# Replacements at a nanobody–acetyltransferase interface

The starting design is a 121-residue nanobody modelled against the ribosomal-protein-S18p-alanine acetyltransferase of uncultured Candidatus Thioglobus sp.

Target: MAIKFRKATDDDINALHQLDQLSDSEHHWKLDFFSKNKILLAVIDREIAGFLAYQLSDVVEILRISTHPVFHRQGVASALIEQLKQHTLPIWLEVRAGNGRAYGLYKKLNFKETGIRKKYYSDGEDAKIMLFK

Starting nanobody: QVQLQESGGGLVQPGGSLRLSCAASGRTSSLYGVSWFRQAPGKEREFVATARWKGDSTFYADSVQGRFTVSRDNAKNTVYLQMNSLKPEDTAVYYCAILRIRAGGPSSAYWGQGTQVTVSS

Predicted complex (target, then binder):
Amino acid sequence: MAIKFRKATDDDINALHQLDQLSDSEHHWKLDFFSKNKILLAVIDREIAGFLAYQLSDVVEILRISTHPVFHRQGVASALIEQLKQHTLPIWLEVRAGNGRAYGLYKKLNFKETGIRKKYYSDGEDAKIMLFK
Amino acid sequence: QVQLQESGGGLVQPGGSLRLSCAASGRTSSLYGVSWFRQAPGKEREFVATARWKGDSTFYADSVQGRFTVSRDNAKNTVYLQMNSLKPEDTAVYYCAILRIRAGGPSSAYWGQGTQVTVSS
Repeated sequence: MAIKFRKATDDDINALHQLDQLSDSEHHWKLDFFSKNKILLAVIDREIAGFLAYQLSDVVEILRISTHPVFHRQGVASALIEQLKQHTLPIWLEVRAGNGRAYGLYKKLNFKETGIRKKYYSDGEDAKIMLFK
Repeated sequence: QVQLQESGGGLVQPGGSLRLSCAASGRTSSLYGVSWFRQAPGKEREFVATARWKGDSTFYADSVQGRFTVSRDNAKNTVYLQMNSLKPEDTAVYYCAILRIRAGGPSSAYWGQGTQVTVSS
């Protein structure tokens, strides 16, 4: 099935919040997160299969990627990240040191680990800093 | 419309097994996209496992990978969650759900009422 991309609008905010609640994340963002940030949608058969929230400055900073569970391992997260490469800016993110699944994805997409923030998360876990240039 | 009903919960010792059922009624027919969630007291509801949109493969939360298995019986219009090697941390109310998150239209959510699983000595 083809993945179609578009920018989120205000009409998508409640749907995005609902989708984030389905994610395997320890923390789920509140509604205002989705209104304050740039969000790219991945759409399959009129369903939101996933989203990527980011900020744009001299780099693209990835803040959150969520995929609807029924669309996992269908390349949704990879396709969303590939769309960001069109900005022709470095892409930057933080990922929990223990999140091997996310780390492996970013490595496959040619991100490089460039740093560690010790005890960055509230539970004391380190964050790995990853960059695609 | 679809109605979902879980069953098969109960009390079990650590290391034991249970099989939960999610029976669908009302509209048809396709059990693709049925997901299992659980909620322990005082915690947020968390994803457990799902049947993928297509094919016979499934996806699991890291905390249950290798211990839980999702399967379907289309003739009975039922999805199962086989839970093996149960731990006290698996104690929760288990829900099945069909969640459609539409782009540019109304989303729909069908939740079962839940079934209690208790893992304790």

Numbering is sequential along each chain, rather than by an antibody scheme. The nanobody's CDR3 lays Leu99 on target Leu22, Ile101 among Ala15, Gln18, Leu19, Ile48 and His68, and Ala103 on Val43. From CDR2, Thr50 and Phe59 touch the target loop containing Pro69, His72 and Arg73, while framework Asp62 forms a salt bridge with target Arg101.

Nothing here is measured: structures and outcomes are all computed. Each round makes replacements in the nanobody and compares the result with the baseline, the best design so far.

## Round 1: I101F

Q: What does I101F do in CDR3?

A: The variant is expected to be a stronger binder and becomes the baseline. Phe101 keeps the backbone pairing with target Ile48, reaches Leu22 and adds a backbone hydrogen bond to Glu47. The larger ring probably fills this mostly hydrophobic pocket better.

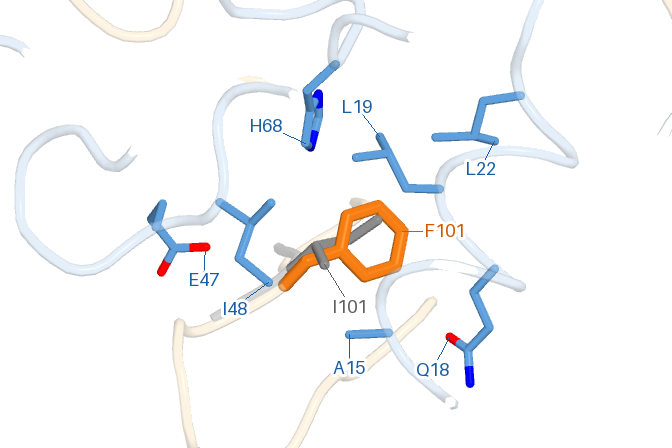
I101F near target Leu19, Leu22 and Ile48, with the old side chain gray, the new one orange and target residues blue. In every panel, a dashed line is a polar contact in that particular model; the text counts only contacts that most of the models share.

## Round 2: F59V

Q: How does F59V in CDR2 fare?

A: Predicted binding is about the same, so the baseline stays. Val59 still touches target His72 but loses Arg73, suggesting that the ring's extra packing contributes little.

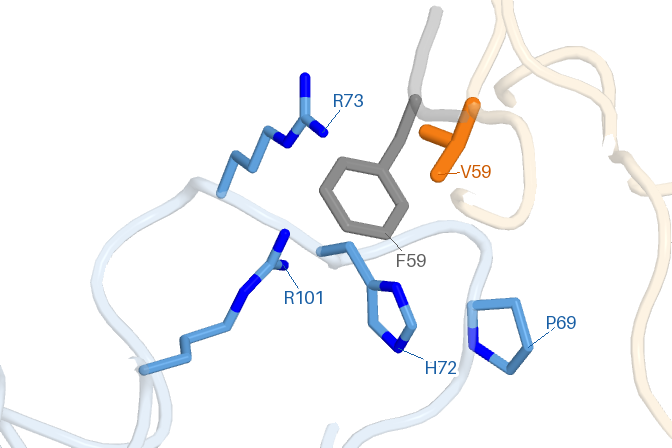
F59V beside target His72, Arg73 and Arg101.

## Round 3: T50D, F101Q, A103I

Q: What follows from combining T50D, F101Q and A103I?

A: A far weaker binder is expected, with no reliable placement on the target. Possible causes include a charge beside target Pro69, a polar amide in the Phe101 pocket and extra bulk against Val43.

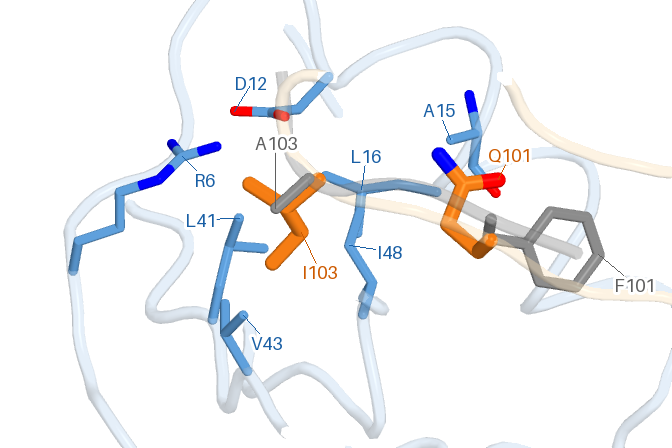
F101Q and A103I, laid onto the earlier design's pose, near target Ala15, Val43 and Ile48.

## Round 4: T50V, G104K

Q: What happens with T50V in CDR2 and G104K in CDR3?

A: This pair is expected to make a weaker binder. Val50 shifts from target Pro69 to Val70. Lys104 only grazes Arg46 and lacks glycine's backbone hydrogen bond to Asp12, a plausible but unproven cause.

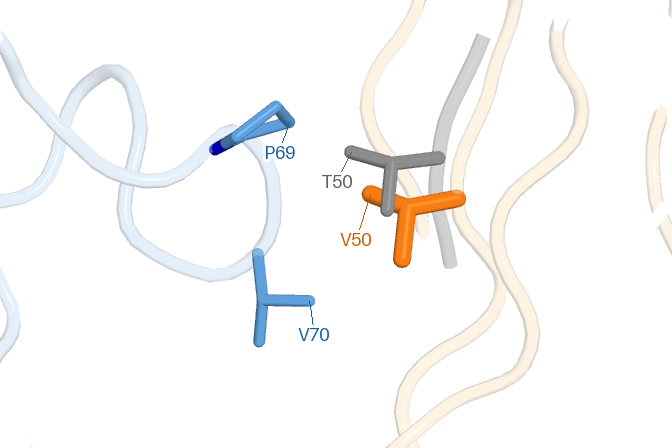
T50V beside target Pro69 and Val70.

## Round 5: F101Y, G104F

Q: How do F101Y and G104F affect the design?

A: The expectation is a much weaker binder, and no convincing complex forms. Tyrosine may push a hydroxyl into the hydrophobic pocket, or Phe104 may crowd the backbone's approach to target Asp12.

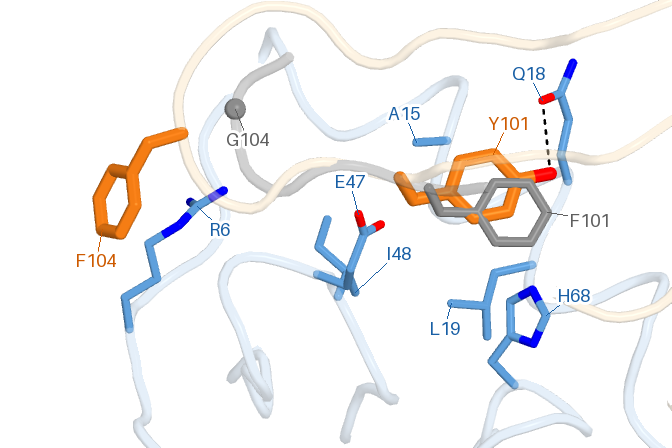
F101Y and G104F near target Arg6, Leu19 and Ile48.

## Round 6: R52K, R100N

Q: What comes of R52K in CDR2 with R100N in CDR3?

A: Binding is expected to be essentially unchanged, and neither is kept. Lys52 hydrogen-bonds to the backbone of target Val70 instead of His72. Asn100 gives up the salt bridge to Glu47, which therefore seems dispensable here.

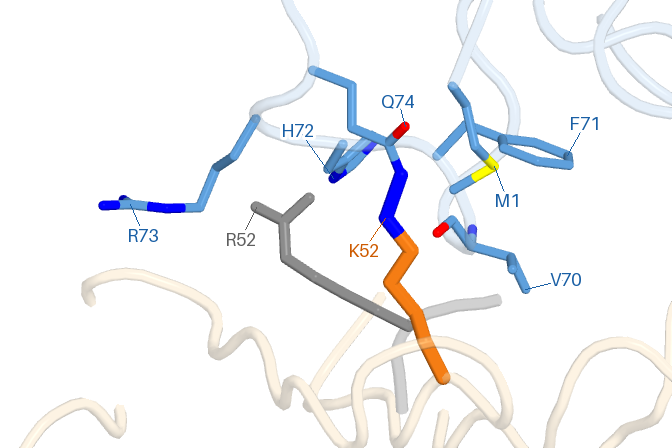
R52K near target Val70, His72 and Gln74.

## Round 7: R52G, F59Y, L99M

Q: What is the effect of R52G, F59Y and L99M together?

A: A stronger binder is expected, and all three enter the baseline. Tyr59 adds a hydrogen bond to target Arg101, Met99 preserves leucine's contacts with Leu22 and His68, and Gly52 surrenders arginine's hold on His72 and Gln74. Nanobody Trp53 and Lys54 now engage target Asp45, perhaps because glycine lets CDR2 resettle. The credit cannot be divided.

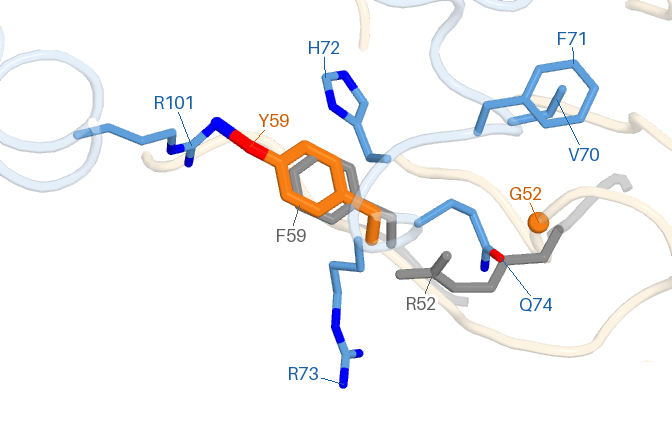
F59Y and R52G near target Val70, His72 and Arg101.

## Round 8: F101V, S107K

Q: How does CDR3 respond to F101V and S107K?

A: The design is expected to be a far weaker binder, and its position is uncertain. Valine may underfill the pocket, while lysine brings a long, charged chain to where Ser107 only brushes target Ala15.

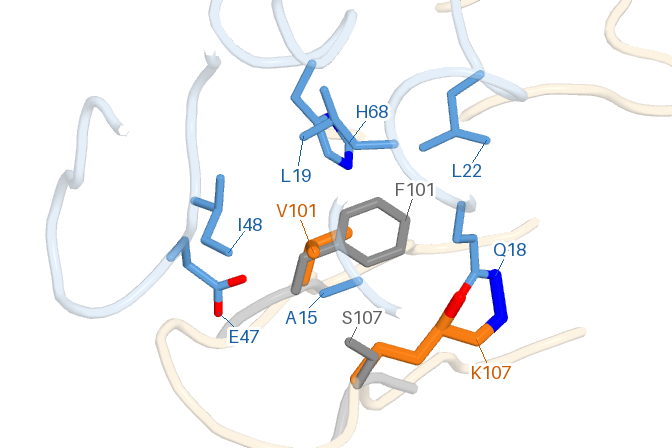
F101V and S107K near target Ala15, Gln18 and Leu19.

## Round 9: F101N, A103E, S107V

Q: What about F101N, A103E and S107V?

A: These give what is expected to be a much weaker binder, with no trustworthy complex. Asn101 and Glu103 put polar groups where hydrophobic ones meet target Leu19 and Val43. Either could be responsible, and Val107 cannot be judged separately.

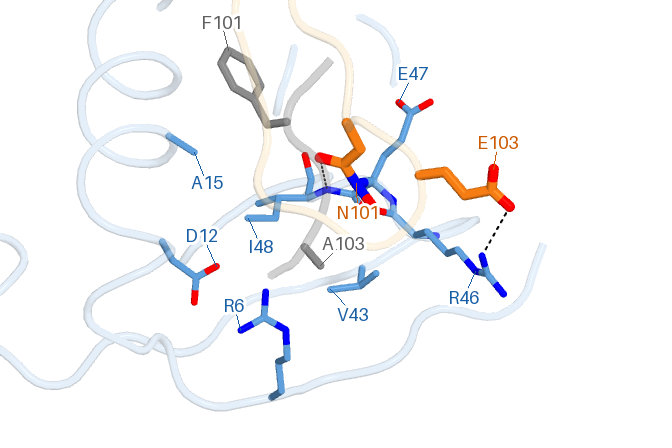
F101N and A103E near target Ala15, Val43 and Ile48.

## Round 10: S107R

Q: What does S107R do alone?

A: It is expected to make a far weaker binder, which no longer settles into a clear position. Serine's faint contact with target Ala15 hardly explains this. Arginine's charge or shape probably suits this helix face poorly, which may also apply to lysine in round 8.

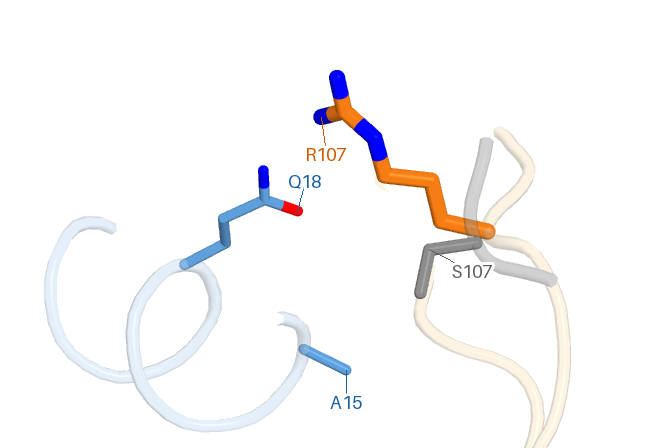
S107R beside target Ala15 and Gln18.

## Round 11: T50F, Y59R, F101Y

Q: How do T50F, Y59R and F101Y fare together?

A: A much weaker binder is expected, lacking a dependable binding position. Phe50 may crowd target Pro69, and Arg59 may repel target Arg73 and Arg101. F101Y recurs from round 5, which casts suspicion on its hydroxyl without isolating it.

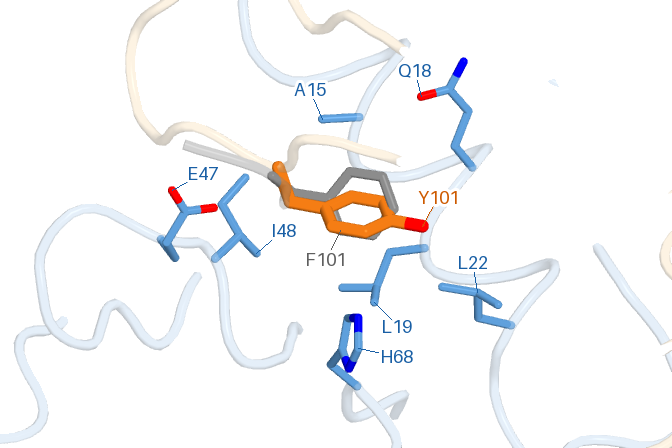
F101Y near target Leu19, Leu22 and His68.

## Round 12: Y59F, F101I

Q: What happens when Y59F and F101I restore two starting residues?

A: The result is expected to be a weaker binder. Phe59 cannot hydrogen-bond to target Arg101, and Ile101 loses Gln18, Leu22 and Glu47. The CDR2 links to Asp45 also vanish. This agrees with round 1, though both reversions may contribute.

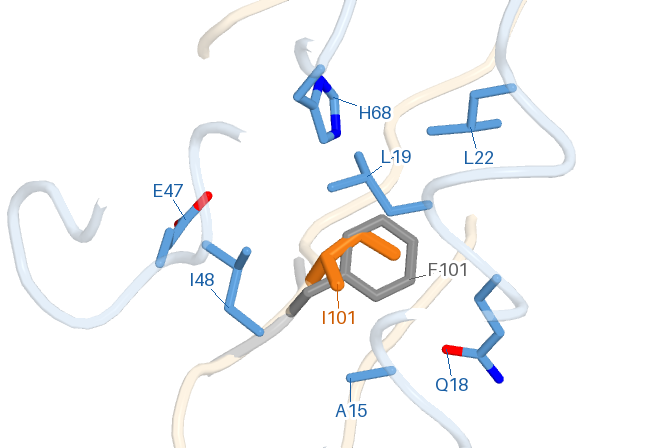
F101I near target Gln18, Leu22 and Glu47.

## Round 13: R100N, A103Q

Q: What do R100N and A103Q do in CDR3?

A: The pair is expected to be a far weaker binder, with no credible fit. Since R100N is tolerated in round 6, albeit on an earlier baseline, Gln103 is the likelier cause. It may be too large for alanine's place against target Val43.

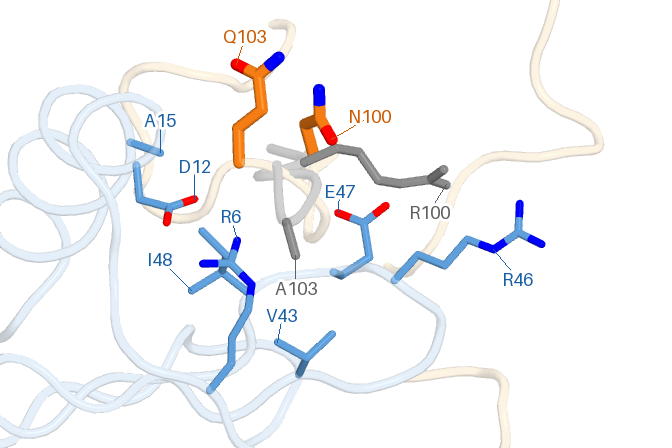
A103Q and R100N, laid onto the earlier design's pose, near target Val43, Arg46 and Glu47.

## Round 14: S35M, S107Y

Q: What follows from S35M in CDR1 and S107Y in CDR3?

A: A far stronger binder is expected, and both join the baseline. Where the serines make only glancing contact, Met35 packs against target His68, Pro69 and Val70, and Tyr107 lies along Asn14, Ala15 and Gln18. The added uncharged packing apparently outweighs lost polar links to His28, Asp45 and Gln74, though neither replacement is tested alone.

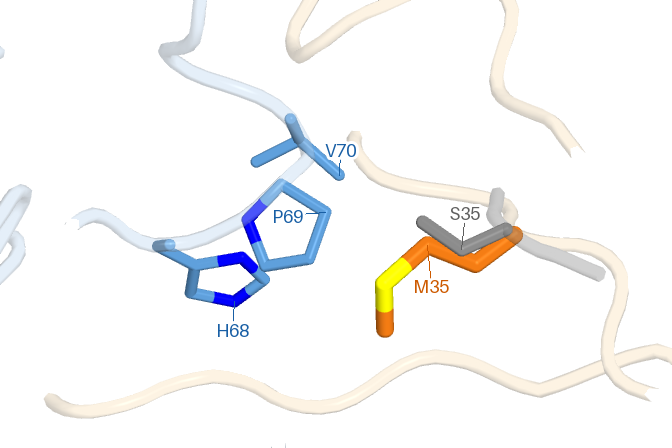
S35M beside target His68, Pro69 and Val70.

## Round 15: A103G

Q: What does A103G do by itself?

A: The variant is expected to be a much weaker binder and cannot be placed reliably. Glycine removes the methyl that rests on target Val43 and may loosen the backbone pairing with Arg46. Larger residues here also fare badly, though always in combination, suggesting a snug fit for alanine.

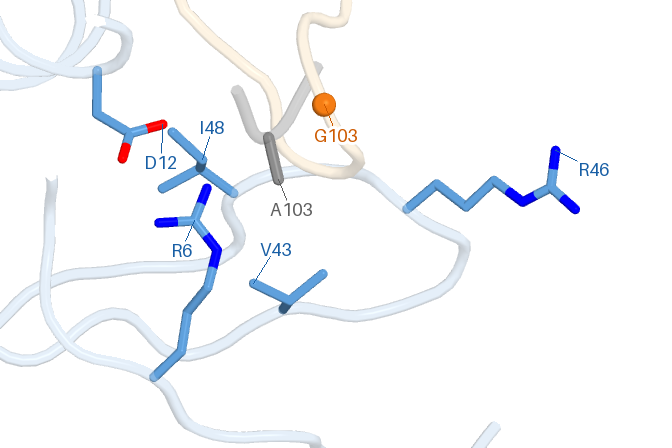
A103G, laid onto the earlier design's pose, near target Val43, Arg46 and Ile48.

## What this target wants

The best design comes from round 14 and carries S35M, R52G, F59Y, L99M, I101F and S107Y. It is expected to be a far stronger binder than the start, and its modelled interface is confident.

Final nanobody: QVQLQESGGGLVQPGGSLRLSCAASGRTSSLYGVMWFRQAPGKEREFVATAGWKGDSTYYADSVQGRFTVSRDNAKNTVYLQMNSLKPEDTAVYYCAIMRFRAGGPYSAYWGQGTQVTVSS

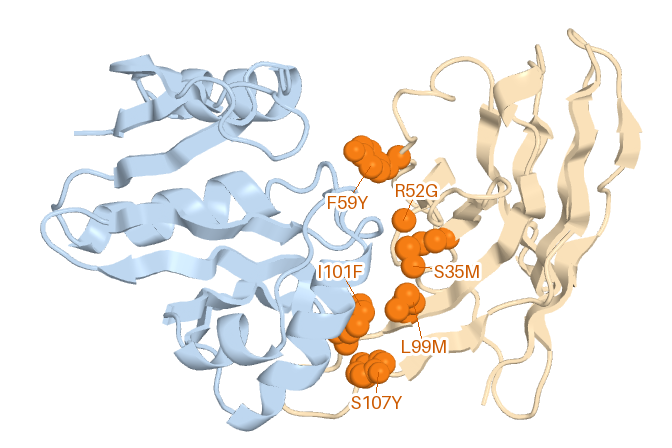
The final complex, with the target pale blue, the nanobody pale orange and side chains that differ from the start as orange spheres.

The predictions favor a closely fitted CDR3: phenylalanine at 101 in the pocket around target Leu19 and Leu22, alanine at 103 against Val43, and glycine at 104 near Asp12. Backbone hydrogen bonds to Arg46 and Ile48 hold this loop in place.

Around that core, they favor uncharged packing, with Met35 on the target's His68–Val70 stretch and Tyr107 on the Asn14–Gln18 helix face. Met99 covers target Leu22, Trp53 and Tyr59 contact Val70 and His72 respectively, and Asp62 pairs with target Arg101. Nanobody positions 52, 59 and 100 appear more forgiving.

The clearest things to avoid are arginine at 107 and glycine at 103. Combined replacements also argue, less directly, against small or polar residues at 101 and bulky ones at 103 or 104.